The target is a YdhG-like domain-containing protein from Actinomycetes.

Target sequence: MPGELEAMLAGLEEPTRAAVVRVYDRARALVPDAVDGLGYGMPALVHRGRPLVAVRPAARHIGLYPFSPAAIDAVRPELVGFALSKGTVRFTPERPVPDDVLDRLLTVRRDEIECA

Starting nanobody, numbered sequentially along the chain: EVQLVESGGGVVQPGGSLRLSCAASGFTLSKPGTYWYRQAAGIERELIASIYRDGSISYVDSVKGRFTISRDNSENTMYLQMNSLRAEDTGLYYCARLTRRKGPGDGGDPGGYIYWGQGTLVTVSS

The two are predicted to dock like this:
């Protein structure tokens, strides 16, 4: 039986599915031990029992949830032009978070988890 | 008590070099991610260089090839070697670390914050 993350991805249309998958692919490359699970009830990658990242499509954007205000704060000047809240970076398939910025953000979150 | 103390700032001509130091006390530098930030007047603090827990290093494009971050775990000190300095490198330079929030039993809040020191001033002037 497919996991909740796999089921959510199967229900998405392009180009949204590709934009979501891209984030998870980079997260898995950075944190090979991460596993599918839940973060606050949403499908997420989980590392050492703590949520690493969730990506949630909405009507007008895709929400990137690193579960870490500190990770967002660490790269905040590199996120000019993206709508931010304390736990979320909003992007679209047409304007994704750049690969290097995404990698830095996720690596800060990984280190946060591993410091715990 | 956790402290980060930056030093090594000063006035230097364009093309010159400086080496900044960040001495840590009250924690071990090698455990958290550690970073250098800089802040020019009127601009938000920007991340410029990182050493992560696994020892991997990243730089932003504006300093790549000119700056080198390093960490000496035996001295609990992080460094930023700055070469080929330019006028736009002028600013306050902060070392920083990823910090756990107090109260470890708060129901799965994974959050932390970035802690940084007082800064050391670097002025690049012709």
């Amino acid at each position: 039986m497919p996991g909740e993350l796999e089921a959510m991805l199967a229900g998405l249309e392009e180009p949204t599915r590709a934009a979501v998958v891209r984030v998870y692919d980079r997260a898995r490359a950075l944190v090979p031990d991460a596993v599918d699970g839940l973060g606050y009830g949403m499908p997420a990658l989980v590392h050492r029992g703590r949520p690493l990242v969730a990506v949630r499509p909405a009507a007008r954007h895709i929400g990137l949830y690193p579960f870490s205000p500190a990770a967002i704060d660490a790269v905040r000047p590199e996120l000019v032009g993206f709508a931010l809240s304390k736990g979320t970076v909003r992007f679209t398939p047409e304007r994704p978070v750049p690969d290097d910025v995404l990698d830095r953000l996720l690596t800060v979150r990984r280190d946060e988890i591993e410091c715990a | 008590e956790v402290q980060l103390v930056e030093s090594g700032g000063g006035v230097v001509q364009p093309g010159g070099s400086l080496r900044l130091s960040c001495a840590a006390s009250g924690f071990t530098l090698s455990k958290p991610g550690t970073y250098w930030y800089r802040q020019a007047a009127g601009i938000e603090r920007e991340l410029i260089a990182s050493i992560y827990r696994d020892g991997s290093i990243s730089y932003v494009d504006s300093v790549k090839g000119r700056f080198t971050i390093s960490r000496d775990n035996s001295e609990n000190t992080m460094y930023l070697q700055m070469n080929s300095l330019r006028a736009e490198d002028t600013g306050l330079y902060y070392c920083a670390r990823l910090t756990r929030r107090k109260g470890p039993g708060d129901g799965g809040d994974p959050g932390g914050y970035i802690y940084w020191g007082q800064g050391t001033l670097v002025t690049v002037s012709s």

All structures and effects described here are computed, not measured in an experiment.

The first round swaps binder Gly33 to Asn in CDR1, with Gly108 to Arg and Ile114 to Thr in CDR3. The Gly108 backbone hydrogen-bonds to target Tyr40, while Gly33 grazes target Asp111 and Ile114 grazes target Ala70 and Ala74. It would seem that these swaps leave predicted affinity far lower than at the start. The variant cannot be placed reliably, perhaps because arginine disturbs a turn that needs glycine, though any of the three could be responsible.

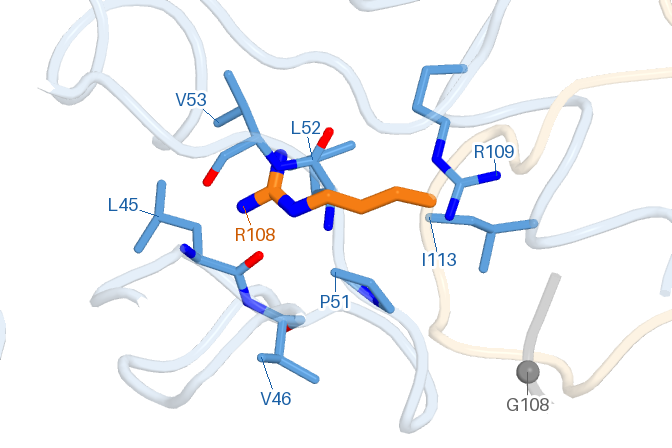
Gly108 to Arg, overlaid on the earlier pose near target Pro51, Leu52 and Arg109, with the old residue gray, the new orange and the target blue. In every panel, a dashed line is a polar contact in that particular model; the discussion ignores those that don't recur across predictions.

Round two changes binder Ser58 to Gly in CDR2 and Leu98 to Ile in CDR3. Ser58 brushes target Arg104, and Leu98 rests against target Val108, Asp111 and Glu112. The modelled interaction with the target suffers badly, and no dependable complex emerges. Isoleucine branches closer to the backbone than leucine and may fit this helical surface poorly, or glycine may loosen CDR2.

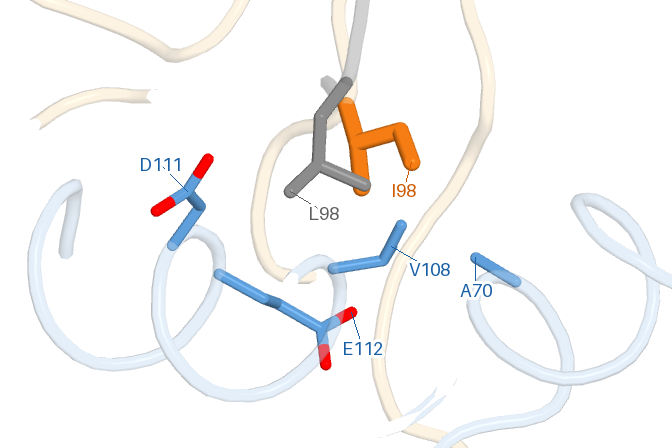
Leu98 to Ile beside target Val108, Asp111 and Glu112.

Round three swaps binder Pro32 to Gly in CDR1 and Pro110 to Val in CDR3. Both prolines make marginal contact, the first with target Cys115 and the second with target Tyr40, Arg50 and Arg109. With this pair on the binder, predicted binding is sharply down against the starting design. No convincing placement is found, possibly because the prolines help hold their loops in shape.

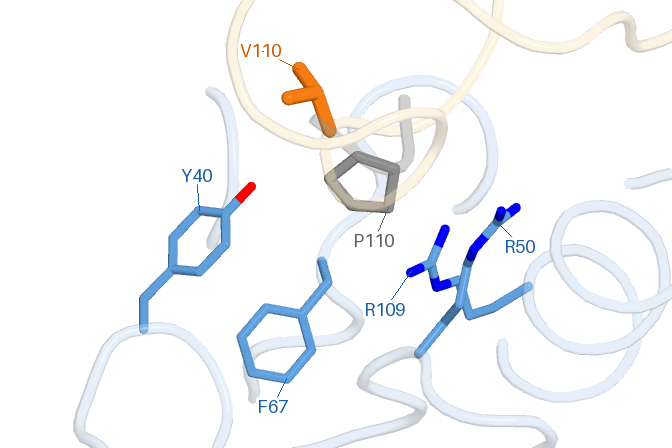
Pro110 to Val with target Tyr40, Arg50, Phe67 and Arg109.

Round four combines binder Gly33 to Tyr, Gly108 to Arg and Pro110 to Asn. Gly33 lies by target Asp111, and the other two meet the target around Tyr40. Assuming the binder acquires these swaps, the complex is expected to be much less stable. Its geometry is uncertain, but replacing two glycines with large residues could crowd the loops.

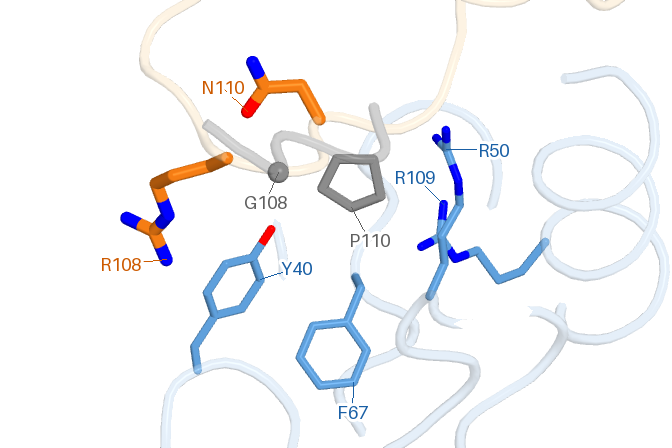
Pro110 to Asn and Gly108 to Arg near target Tyr40, Arg50 and Arg109.

Round five takes binder Arg53 to Lys and Asp54 to Glu in CDR2, and Gly111 to Asn in CDR3. Arg53 lies against target Asp111, Glu114 and Cys115, forming a salt bridge with the glutamate. Asp54 pairs with target Arg110, and Gly111 skims target Glu112. Taken together, the swaps appear to strongly disfavor modelled binding. No trustworthy arrangement results although every charge is preserved, which suggests that side-chain shape or backbone freedom matters here.

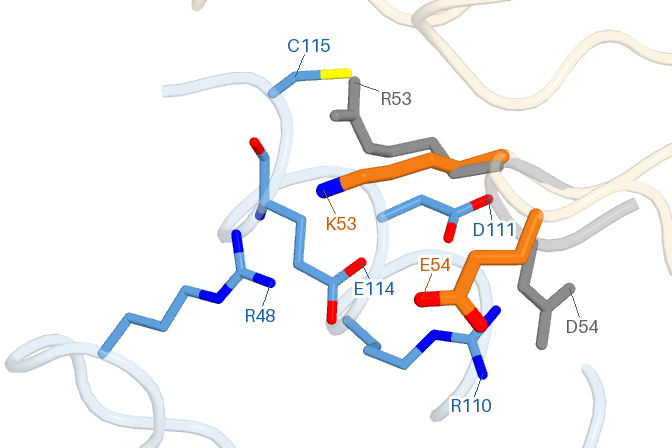
Arg53 to Lys and Asp54 to Glu, overlaid on the earlier pose by target Arg110, Asp111 and Glu114.

Round six alters all three binder loops with Tyr35 to Met, Arg53 to His and Tyr113 to Met. Tyr35 leans on target Val108, Arg53 pairs with target Glu114, and Tyr113 just reaches target Ala70. It would seem that the combination leaves computed affinity much lower. Lost aromatic packing and a lost charge pair are plausible causes, but there is no reliable structure to distinguish them.

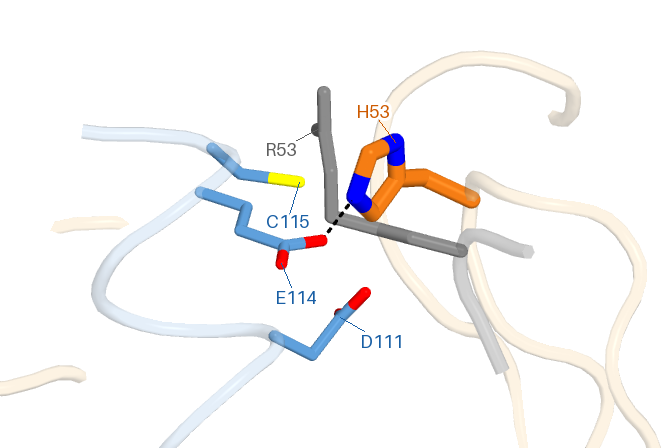
Arg53 to His with target Asp111, Glu114 and Cys115.

Round seven swaps binder Pro32 to Val and Tyr113 to Leu, residues that lightly touch target Cys115 and Ala70, respectively. The predicted interaction between the target and this variant suffers severely. The binder finds no clear position, and such faint original contacts do not explain so large a loss.

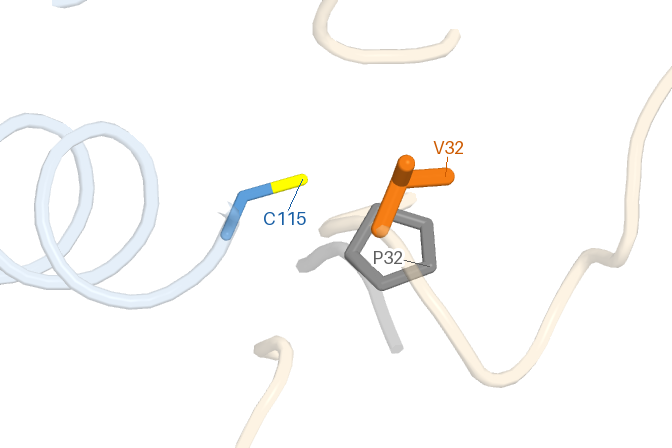
Pro32 to Val beside target Cys115.

Round eight changes binder Asp106 to Pro, at a CDR3 position with no consistent target contact. With this swap on the binder, predicted binding is up against the start, and the variant becomes the best design so far. The Pro106 backbone hydrogen-bonds to target Tyr40, and backbone bonds also appear from binder Tyr59 to target Arg104 and from binder Gly108 to target Arg50. Proline restricts backbone rotation, so it may hold CDR3 in a shape that suits the target.

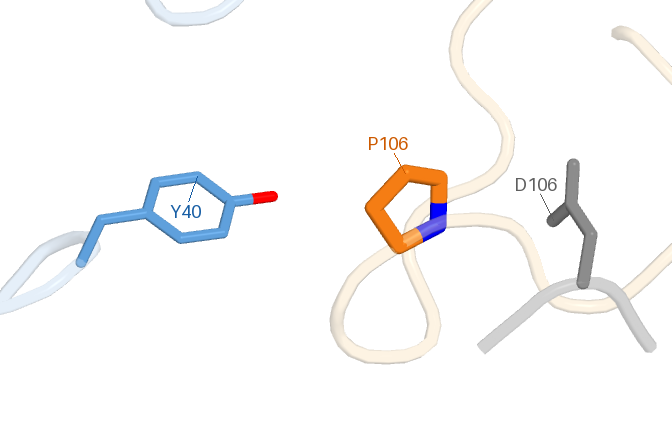
Asp106 to Pro near target Tyr40, with the old binder overlaid on the new pose.

Keeping Pro106, round nine swaps binder Arg53 to Leu, Ser58 to Thr and Gly111 to Leu. Arg53 covers target Asp111, Glu114 and Cys115 and here bonds to the Glu114 backbone, while Ser58 and Gly111 graze target Arg104 and Glu112, respectively. Assuming the binder acquires all three, the complex is predicted to be more stable, and they are carried forward.

Leu53 retains the packing and a backbone hydrogen bond to target Asp111, suggesting that this site needs no positive charge. Thr58 remains peripheral, and Leu111 lightly reaches target Phe67, Arg109 and Glu112. Binder Tyr37 replaces binder Glu46 against target Pro77, and binder Ile114 settles onto target Ala70, though the Tyr59 bond disappears. Better nonpolar packing may explain the gain, but no single swap can be credited.

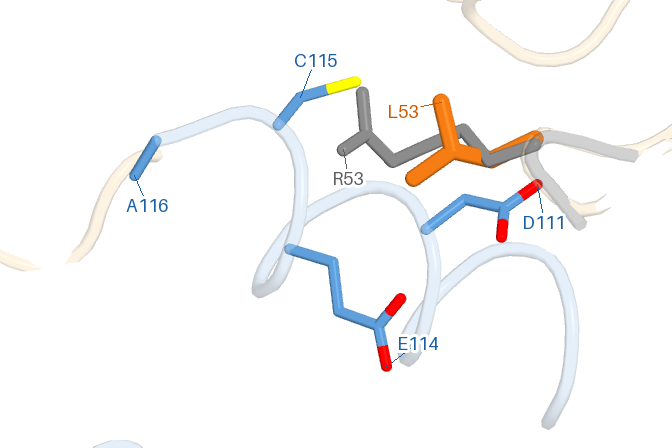
Arg53 to Leu with target Asp111, Glu114, Cys115 and Ala116.

Round ten changes binder Asp109 to Asn in CDR3. The aspartate lies against target Arg50 and forms a salt bridge with target Arg109. Taken on its own, the swap appears roughly neutral for predicted binding, and it is not kept. Asn109 hydrogen-bonds to target Tyr40, Arg109 and the Phe67 backbone, and the backbone of binder Pro110 also bonds to target Arg109. These bonds may simply offset the lost charge pair.

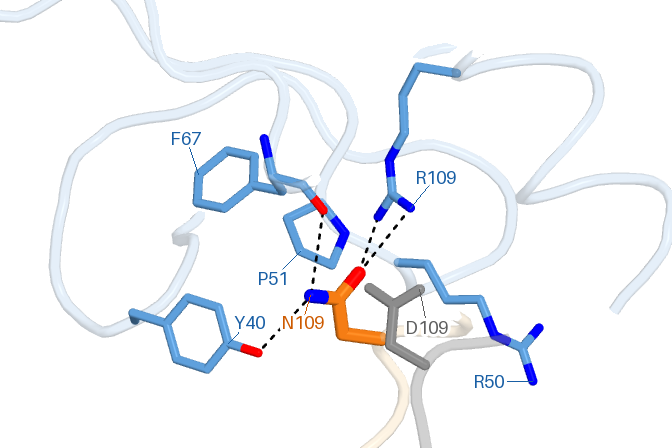
Asp109 to Asn among target Tyr40, Arg50, Phe67 and Arg109.

Round eleven swaps binder Gly108 to Asp, where the glycine backbone bonds to target Arg50. It would seem that this leaves predicted affinity far below that of the best design so far. No credible complex forms, and here a single swap is responsible. Since the Arg108 variants also fare badly, a need for glycine's small size or flexibility is likelier than a charge preference.

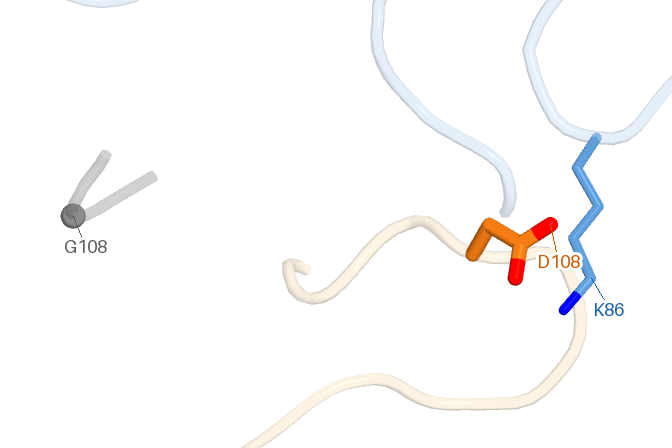
Gly108 to Asp, overlaid on the earlier pose, with target Lys86.

Round twelve pairs binder Pro32 to Ala with Asp109 to Asn. Pro32 now has no persistent target contact, while Asp109 engages target Arg50 and Arg109. The modelled interaction benefits, and both swaps enter the best design so far. Asn109 repeats its earlier hydrogen bonds and nestles against target Tyr40 and Pro51. Binder Arg100 gains a bond to the backbone of target Glu112, although some packing is lost elsewhere and like charges draw closer. Because Asn109 alone is neutral, Ala32 seems to make the difference, perhaps indirectly through loop shape and perhaps only alongside Asn109.

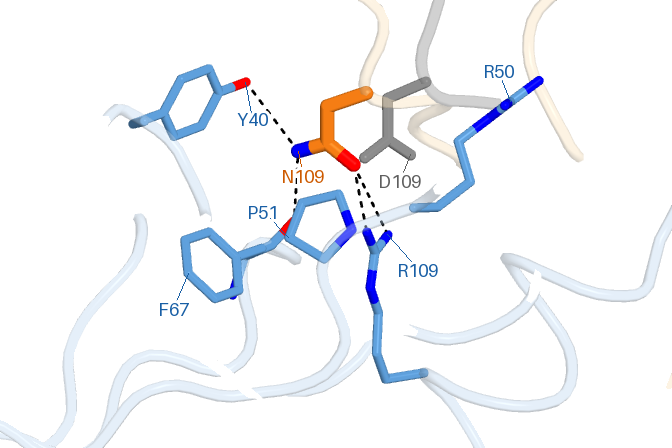
Asp109 to Asn with target Tyr40, Pro51, Phe67 and Arg109.

Round thirteen changes binder Tyr59 to Gly in CDR2, where the tyrosine only skims target Arg104. With this swap, predicted binding is down against the best design so far. Glycine keeps the same faint contact, so the contacts do not explain the drop; the ring may instead support the nanobody's own structure.

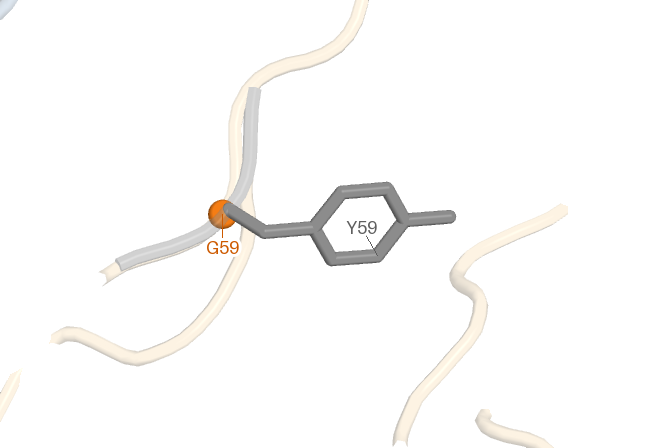
Tyr59 to Gly, with no target residue near enough to draw.

Round fourteen swaps binder Tyr52 to Arg, Asp54 to Glu and Ile114 to Leu. In CDR2, Tyr52 rests on target Thr107 and Asp54 pairs with target Arg110, while Ile114 brushes target Ala70 and Ala74. Assuming the binder acquires these swaps, the complex is expected to be far less stable. No secure placement emerges. One possibility is that Arg52 is repelled by the target helix bearing Arg104 and Arg110.

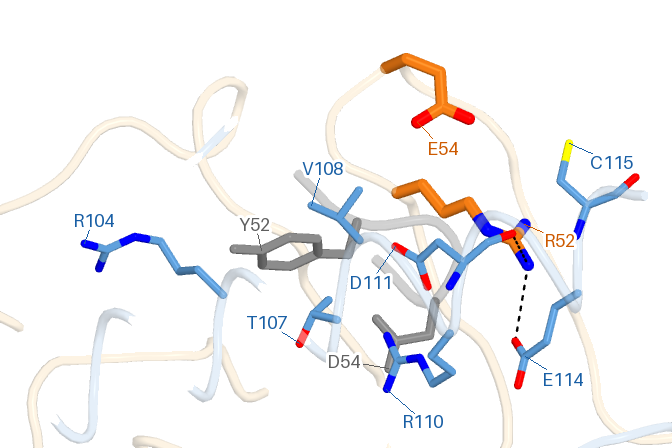
Tyr52 to Arg and Asp54 to Glu by target Arg104, Thr107 and Arg110.

Round fifteen changes binder Gly108 to Gln, Asn109 to Trp and Gly112 to His, all in CDR3. Gly108 now grazes target Arg50, Asn109 bonds to target Tyr40, Phe67 and Arg109, and the Gly112 backbone bonds to target Glu112. Taken as a set, the swaps appear to disfavor computed binding. Gln108 makes no stable contact and Trp109 merely brushes target Tyr40, although His112 lies against target Glu112 and bonds to it. Binder Arg100 loses its bonds to the backbone of target Glu112 and Cys115. The lost polar network probably outweighs what histidine supplies.

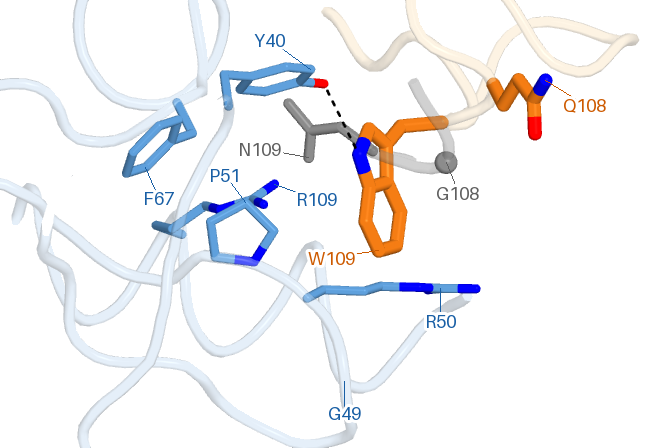
Asn109 to Trp and Gly108 to Gln near target Tyr40, Arg50 and Arg109.

Round sixteen swaps binder Thr99 to Ser and Pro104 to Tyr, two CDR3 residues without lasting target contacts. The predicted interaction suffers greatly, and the binder cannot be positioned with confidence. Direct contacts offer no explanation, though either residue might brace the loop.

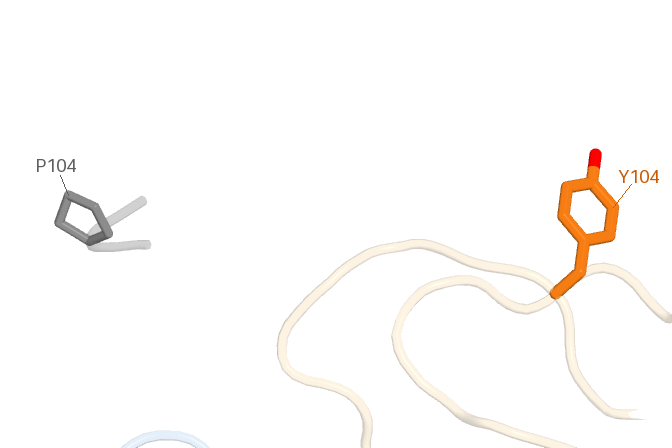
Pro104 to Tyr, overlaid on the earlier pose, with no target residue near enough to draw.

Round seventeen takes binder Asp54 to Asn, Tyr59 to Phe and Gly112 to Val. Asp54 pairs with target Arg110, Tyr59 grazes target Arg104, and Gly112 bonds to target Glu112. With these on the binder, modelled binding is steeply down against the best design so far. No reliable complex results. Removing the salt bridge or forcing a branched residue into a glycine position could each contribute.

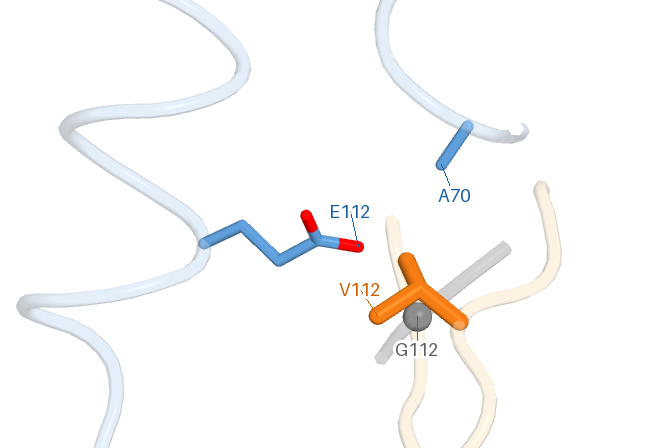
Gly112 to Val, overlaid on the earlier pose by target Ala70 and Glu112.

Round eighteen swaps binder Tyr59 to His, Gly112 to Asn and Tyr113 to Gln. The tyrosines lightly touch target Arg104 and Ala70, respectively, and Gly112 bonds to target Glu112. Assuming the binder acquires all three, the predicted complex is much less stable. The nanobody sits differently, with Asn112 bonded to the backbone of target Ala34 and neither His59 nor Gln113 in steady contact. This suggests that the swaps together undermine the original fit.

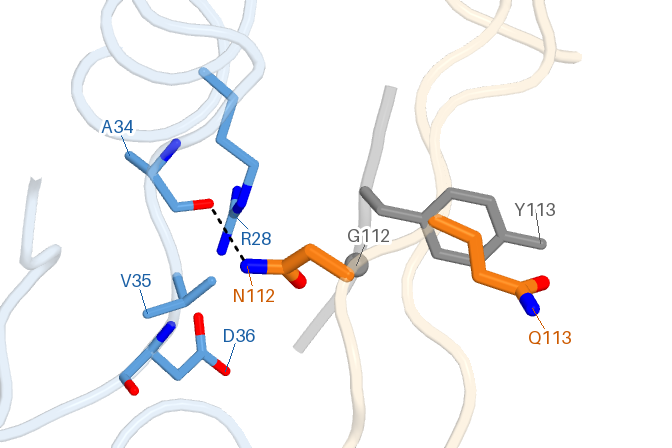
Gly112 to Asn and Tyr113 to Gln near target Arg28, Ala34 and Asp36, with the old binder overlaid on the new pose.

The best design overall comes from round twelve and carries Pro32 to Ala, Arg53 to Leu, Ser58 to Thr, Asp106 to Pro, Asp109 to Asn and Gly111 to Leu. Its predicted binding is far better than that of the start, and its interface is modelled with confidence.

Final sequence: EVQLVESGGGVVQPGGSLRLSCAASGFTLSKAGTYWYRQAAGIERELIASIYLDGSITYVDSVKGRFTISRDNSENTMYLQMNSLRAEDTGLYYCARLTRRKGPGPGGNPLGYIYWGQGTLVTVSS

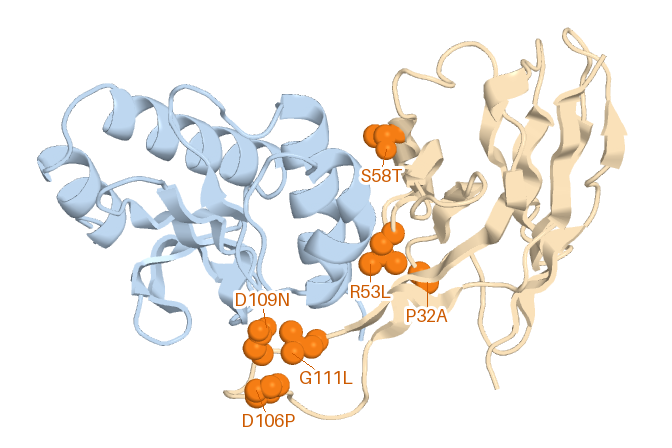
The whole final complex, with the target pale blue, the binder pale orange and side chains that differ from the start as orange spheres.

The predictions favor a binder that covers the target helix from Thr107 to Glu114 with aromatic and aliphatic side chains, here Tyr52, Leu53 and Leu98, and offers a short acid, Asp54, to target Arg110. In the binder framework, the ring and hydroxyl of Tyr37 suit target Ala74, and Glu46 lies against target Pro77. In CDR3, they favor a rigid Pro106 by target Tyr40, a small amide at binder 109 that bonds to target Tyr40, Phe67 and Arg109, and a long hydrogen-bond donor, Arg100, reaching the target's C-terminal backbone. Binder Pro110 and Gly112 add backbone bonds to target Arg109 and Glu112, respectively.

The clearest binder swaps to avoid are Gly108 to Asp and Tyr59 to Gly, each unfavorable alone. Evidence from combined swaps also argues, less firmly, against other side chains at 108 or 112, a bulky ring at 109, replacing Asp54, and removing the CDR3 prolines at 104 and 110.